A leucine on a short helix in the target's long tail marks this site, with nonpolar side chains of the binder gathered around it. The target is a bacterial HTH cro/C1-type domain-containing protein, and the binder is a 77-residue minibinder with four helices. All structures and outcomes here are computed, and none has been checked by experiment.

Target sequence: MILVRQEIGEVLRDFRLQKGRTLRQVAGRASVALGYLSEVERGQKEASSEILASVAEALDVPISTIMREVGDRISVLEGLQVFPDVVPDDLVALDRDIQPQLSLR

Starting design: SEEGYMPLYNAIARIITKYAAAGYDMDEVNQYIKNALVKYYGLFRTKIIIAILIEMAEKKKNKQVVKHLKKIEKLLQ

Folding the sequences together gives this model.
Amino acid sequence: MILVRQEIGEVLRDFRLQKGRTLRQVAGRASVALGYLSEVERGQKEASSEILASVAEALDVPISTIMREVGDRISVLEGLQVFPDVVPDDLVALDRDIQPQLSLR
Amino acid sequence: SEEGYMPLYNAIARIITKYAAAGYDMDEVNQYIKNALVKYYGLFRTKIIIAILIEMAEKKKNKQVVKHLKKIEKLLQ
Repeated sequence: MILVRQEIGEVLRDFRLQKGRTLRQVAGRASVALGYLSEVERGQKEASSEILASVAEALDVPISTIMREVGDRISVLEGLQVFPDVVPDDLVALDRDIQPQLSLR
Repeated sequence: SEEGYMPLYNAIARIITKYAAAGYDMDEVNQYIKNALVKYYGLFRTKIIIAILIEMAEKKKNKQVVKHLKKIEKLLQ
């Protein structure tokens, strides 16, 4: 059984770790209890829309990005994920030596 | 199927190989590759893609590509 709250919690934790933040830092900035945020990340509590918005803001991650990541995780669990062979434009540009500022070593 | 990943693998392998040979700061190049993948595919899909590309690079015995893909994998943690 797929528990949406568990996948939401995993996504929030992934972004928090990507940003190099502690539970305490995010909980403080979002004005939520540390223990509550911990339970949300572990999928033990469902964040209300207001709490999810506050946590997303504290992480500096758009809610649309969070929900897209949740959808991607669920798609993989449902066996619906098609892994793409598309080369993103930014990589095509780099491959053609059309790059942003990169430093020689 | 690895066949579907070949265009992405080849593009990334060429980038790693030529920018390293040209003496670019590969920490910056690896970050650029990570950002490009995350921007297009998202964080979760990129983690899966990188794991598959590492496996492909290992099968091809391309040590340089393996080294840098593993650094990119670490940036996704």

That leucine is the target's L91, enclosed by the binder's I12, I15, I33, A36 and L37. Binder helices 1 and 2 hold the tail, while helix 3 rests against the target's helical body near D14, Q18 and E69. Each round edits the incumbent, the best design so far.

Round 1 tries I49F. When it is introduced into the starting design, predicted binding improves. The binder's I49, on helix 3, has no lasting contact with the target, whereas F49 lies against the target's loop residues V82, F83 and P84. The larger ring probably reaches a nonpolar surface that isoleucine cannot. Nearby, the binder's Y5 gains a hydrogen bond to the V82 backbone, and its L8 shifts from the target's V87 to P84. I49F is carried forward.

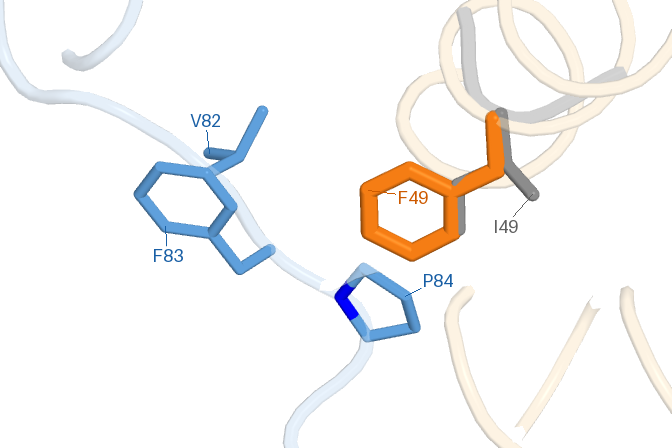
I49F is shown with the old side chain in gray, the new one in orange and the target's V82, F83 and P84 in blue. Each close-up shows one of several predicted models, with close polar atoms joined by dashes; a bond that most other predictions lack is treated as absent in the text.

Round 2 tries Y40I+F49G. Basically, the pair pushes predicted binding sharply downward. Glycine gives up the loop packing that F49 supplies. On helix 2, I40 still touches the target's P88 but loses the tyrosine's contact with V86 and its backbone hydrogen bond to R68. Removing the F49 ring is a plausible cause, although the cost cannot be divided between the edits.

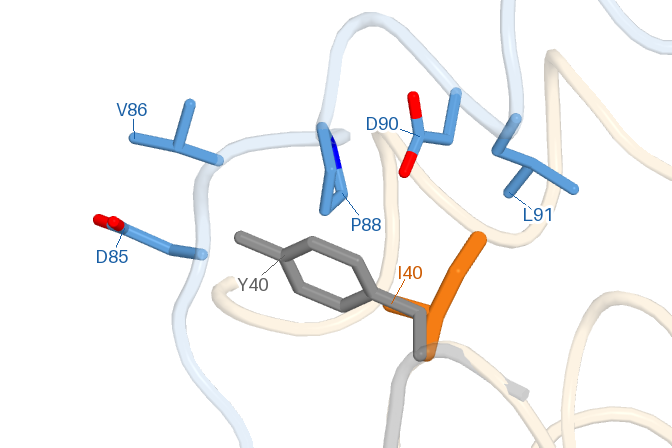
Y40I is shown beside the target's D85, V86, P88, D90 and L91.

Round 3 sets Y41I+Q77S against the incumbent, and the predicted advantage goes to the incumbent. The binder's Y41, on helix 2, contacts the target's P84 and P88 and hydrogen-bonds to the V86 backbone. Isoleucine, shorter and without a hydroxyl, keeps only P84. The binder's terminal residue 77 just grazes the target's Q18 either way, so Y41I is the likelier cause, though it is not tested alone.

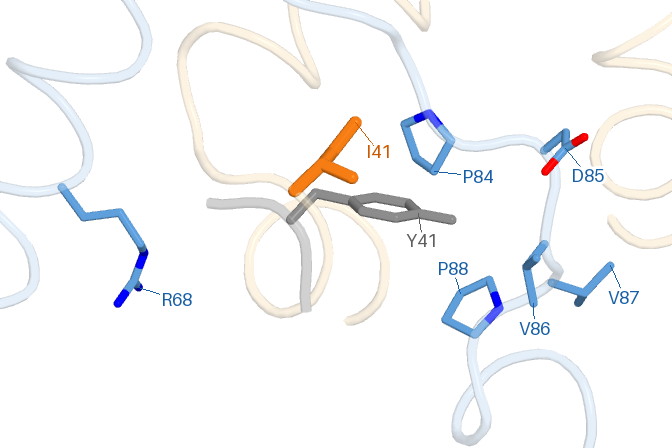
Y41I appears with the target's R68 and the stretch from P84 to P88.

In round 4, when Y40H+F44Y enters the incumbent, predicted binding holds steady. H40 retains the target's P88 but lets go of V86 and R68. On helix 3, Y44 does what phenylalanine does, lying against the target's D72, R73 and V76 while its backbone bonds to E69. The added hydroxyl finds no new partner, and neither edit is kept.

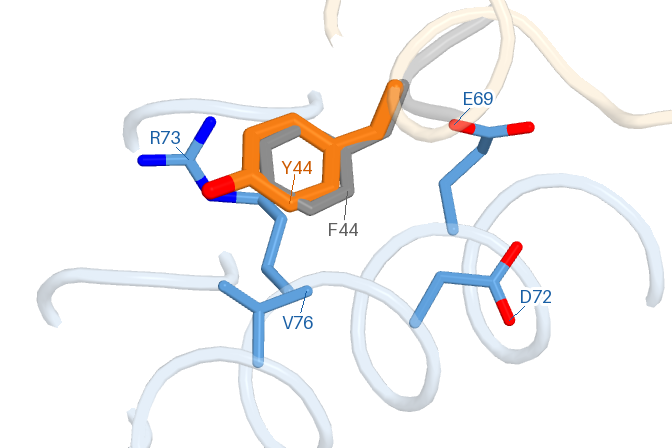
F44Y is drawn with the target's E69, D72, R73 and V76.

Round 5 tries A22I, which basically leaves predicted binding where it is. Alanine at the end of binder helix 1 only brushes the target's L104, and isoleucine only brushes I98 and L104. Extra nonpolar bulk seems to earn little unless it settles firmly against something. The incumbent stays.

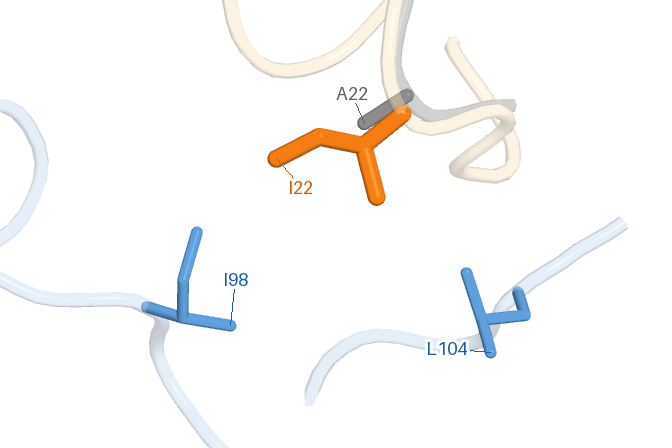
A22I is shown near the target's I98 and L104.

Round 6 compares F44W with the incumbent, and the prediction favors the incumbent. Tryptophan preserves the backbone bond to the target's E69 and the packing against R73, but loses D72 and V76. The binder's neighboring L43 also comes off the target's Q18. Since tyrosine preserves the contacts at position 44, this helical surface seems to suit a single ring better than a bulky fused pair.

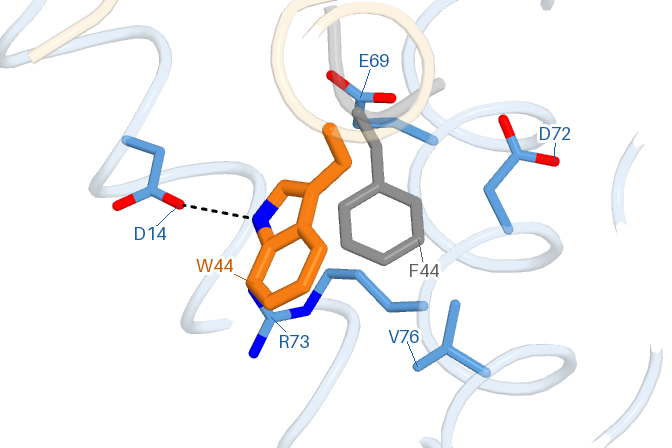
F44W appears among the target's D14, E69, D72, R73 and V76.

In round 7, when I15K is introduced, predicted binding declines. The binder's I15, on helix 1, nestles against the target's L91, L94 and D95, while lysine holds only L91. The binder's Y19 also loses its grip on L94. A positive charge might look attractive near D95, but K15 forms no salt bridge, and the leucines probably favor a branched nonpolar neighbor.

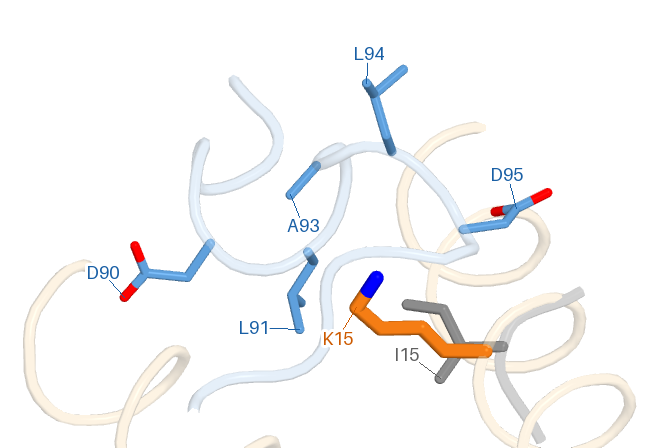
I15K is shown with the target's D90, L91, A93, L94 and D95.

Round 8 tries Y40H alone, and it moves predicted binding essentially nowhere. Histidine again keeps the target's P88 while dropping V86 and R68, and the binder's L43 picks up a contact with the target's D14. A smaller, polar ring is apparently an adequate substitute here. The incumbent still carries only I49F.

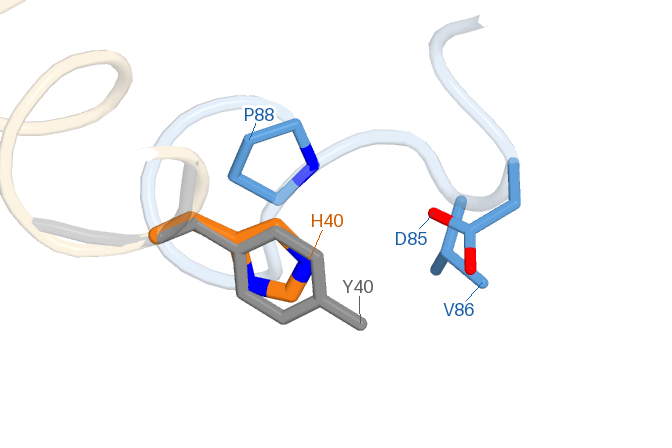
Y40H is drawn beside the target's D85, V86 and P88.

Round 9 matches G4Q against the incumbent, with the predicted advantage going to the variant. Glycine, early in binder helix 1, hardly reaches the target's P84, whereas glutamine rests against F83. Although its tip is polar, glutamine has methylene groups and a flat amide that can cover an aromatic ring, which may explain the gain. G4Q joins I49F in the incumbent.

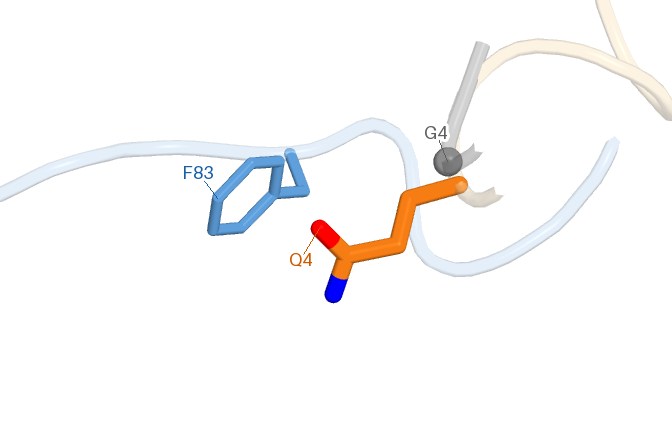
G4Q is shown with the target's F83.

In round 10, when L43E is introduced, predicted binding falls steeply. The binder's L43, on helix 3, leans on the target's Q18 and bonds through its backbone to E69. Glutamate makes only glancing contact with E69, and the salt bridge from the binder's K47 to the target's D14 disappears. A likely reason is that the edit replaces nonpolar packing with a negative charge near the acidic D14 and E69.

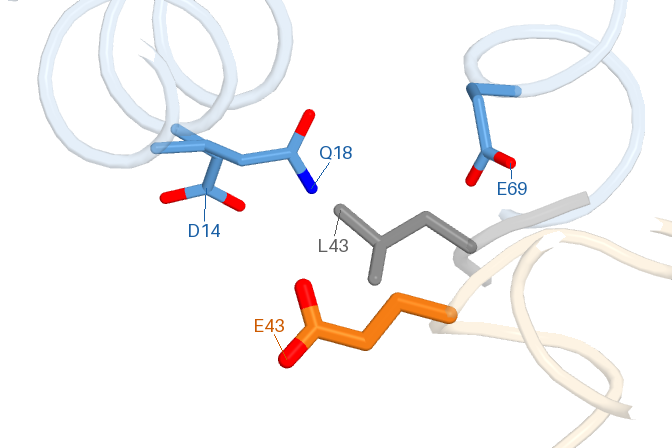
L43E appears with the target's D14, Q18 and E69.

Round 11 tries K18R, which basically pushes predicted binding neither up nor down. On helix 1, arginine keeps lysine's salt bridge to the target's D95 and its hydrogen bond to that residue's backbone, but loses the bridge to D97. Retaining a positive charge beside D95 may be enough. The incumbent keeps its lysine.

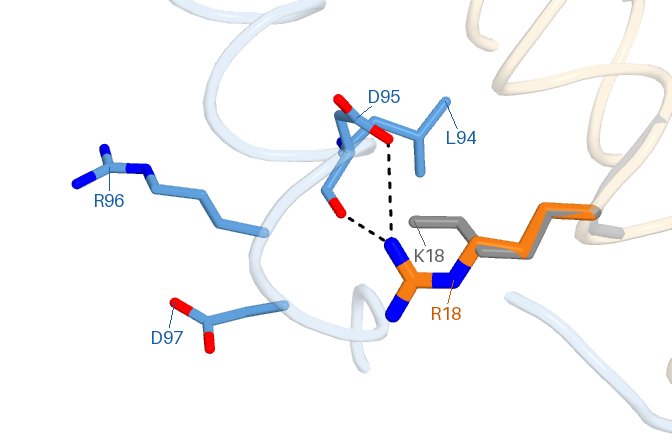
K18R is drawn with the target's L94, D95, R96 and D97.

Round 12 weighs Y40H+T46S against the incumbent, and the variant has the predicted advantage. H40 keeps the target's P88 and trades packing against V86 for a hydrogen bond to D85, a natural partner for a histidine NH. Position 46, on binder helix 3, has no stable target contact as either residue. Elsewhere, the binder's D27 gains a salt bridge to the target's R105, and its L37 leaves L91.

Y40H alone is neutral in round 8, before G4Q is present, and T46S is never tried alone. The gain therefore cannot be assigned to either edit, and both are carried forward.

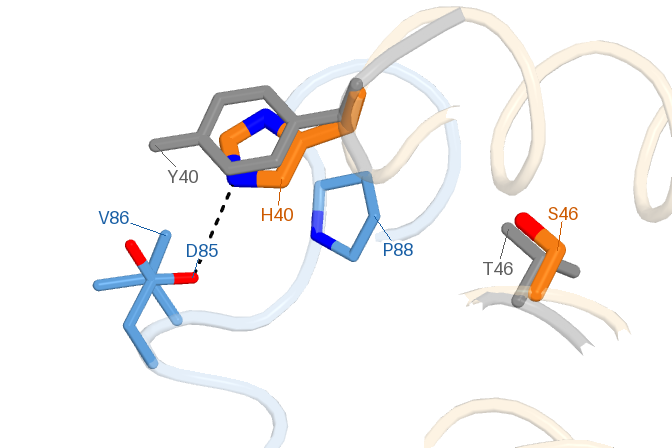
Y40H+T46S is shown with the target's D85, V86 and P88.

In round 13, when Y32Q goes into the incumbent, predicted binding is about unchanged. The tyrosine, on helix 2, contacts the target's D90, L94 and P100 and hydrogen-bonds to the D90 backbone. Glutamine merely skims L94 and L102. The contacts do not explain why this loss costs so little, and Y32 stays.

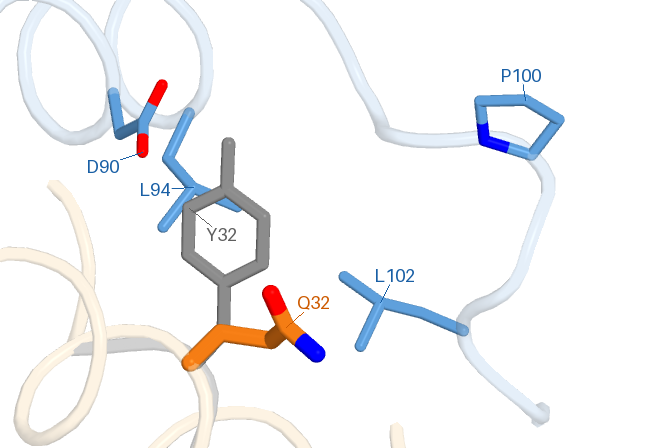
Y32Q appears beside the target's D90, L94, P100 and L102.

Round 14 tries M6E, and predicted binding basically stands still. Neither side chain at this helix 1 position engages the target consistently, which may be why the new charge is tolerated. The binder's Y19 and Y32 lose contact with the target's Q99 and P100, respectively, without evident cost. The edit is not kept.

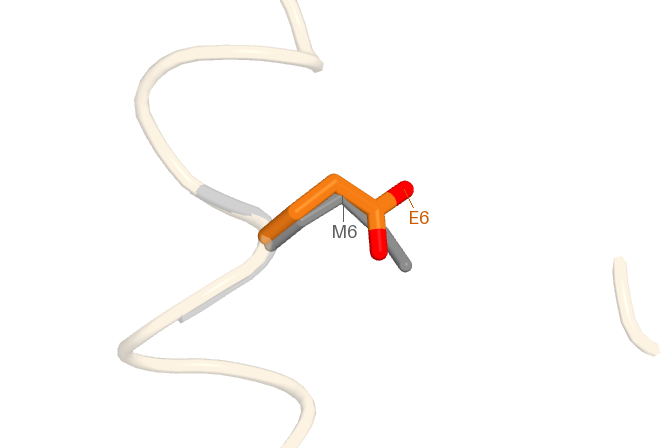
M6E is shown with no target residue close enough to draw.

Round 15 puts N35D up against the incumbent, and the prediction is a tie. Position 35, on binder helix 2, makes no persistent target contact before or after, and no other contact changes. Swapping an amide for a similarly sized acid seems to matter little here, so the incumbent remains.

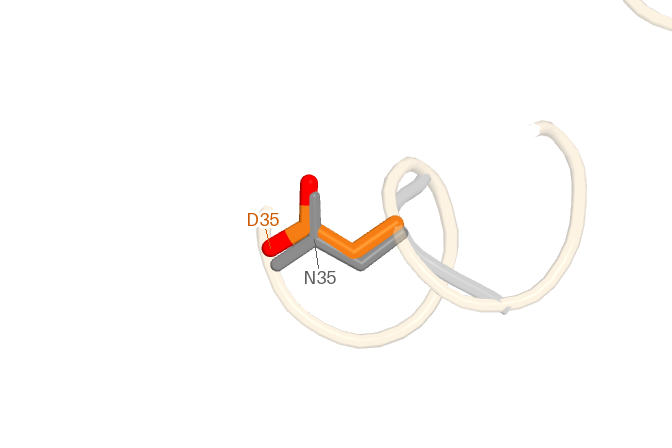
N35D is drawn without target residues, as none lies near enough.

Round 16 tries K18Y+K47H. Basically, the pair drives predicted binding far downward. Y18 touches the target's I98 but forfeits lysine's salt bridges to D95 and D97, while H47, on helix 3, loses the bridge to D14. The binder's Y19 also sheds its hydrogen bonds to the tail. Removing positive charge from separate acidic patches probably explains the drop, but each edit's share is unknown.

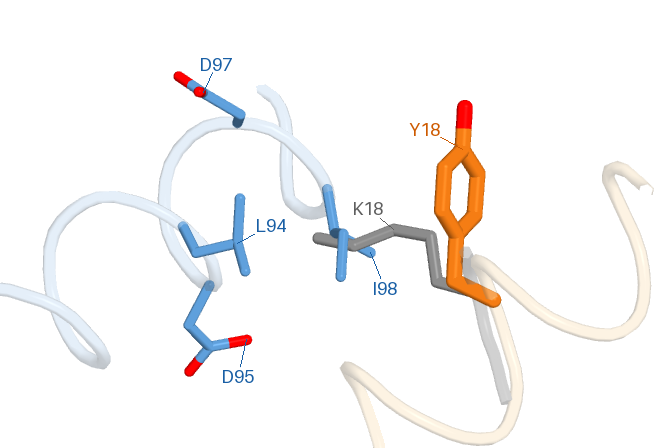
K18Y is shown with the target's L94, D95, D97 and I98.

The best design overall is the round 12 incumbent, G4Q+Y40H+T46S+I49F. It is predicted to bind far better than the start, and its interface is modelled with confidence.

Final design: SEEQYMPLYNAIARIITKYAAAGYDMDEVNQYIKNALVKHYGLFRSKIFIAILIEMAEKKKNKQVVKHLKKIEKLLQ

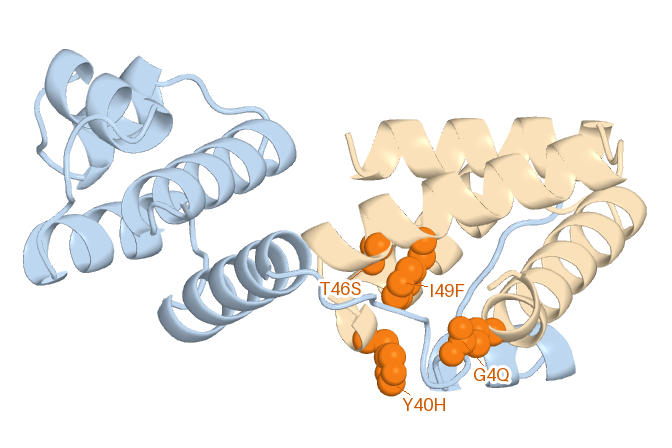
The whole final complex is shown with the target in pale blue, the binder in pale orange and the side chains that differ from the start as orange spheres.

Against this target, the predictions favor covering the loop from V82 to P88. On the binder, that means phenylalanine at 49, glutamine at 4 to reach the target's F83, and probably tyrosine at 41 for both packing and a hydrogen bond. Position 40 accepts tyrosine or histidine, with histidine accompanying S46 in the best design. The target's L91 and L94 call for a nonpolar side chain at binder position 15, while its helical body suits leucine at 43 and a single aromatic ring at 44.

The predictions also favor positive charge opposite the target's acids: lysine or arginine at binder position 18 for D95, and probably lysine at 47 for D14. The edits tried at 6, 22, 32 and 35 make little difference. What they suggest avoiding is lysine at 15, an acid at 43, tryptophan at 44, and combinations that strip rings from the loop-facing positions or remove both positive charges at 18 and 47.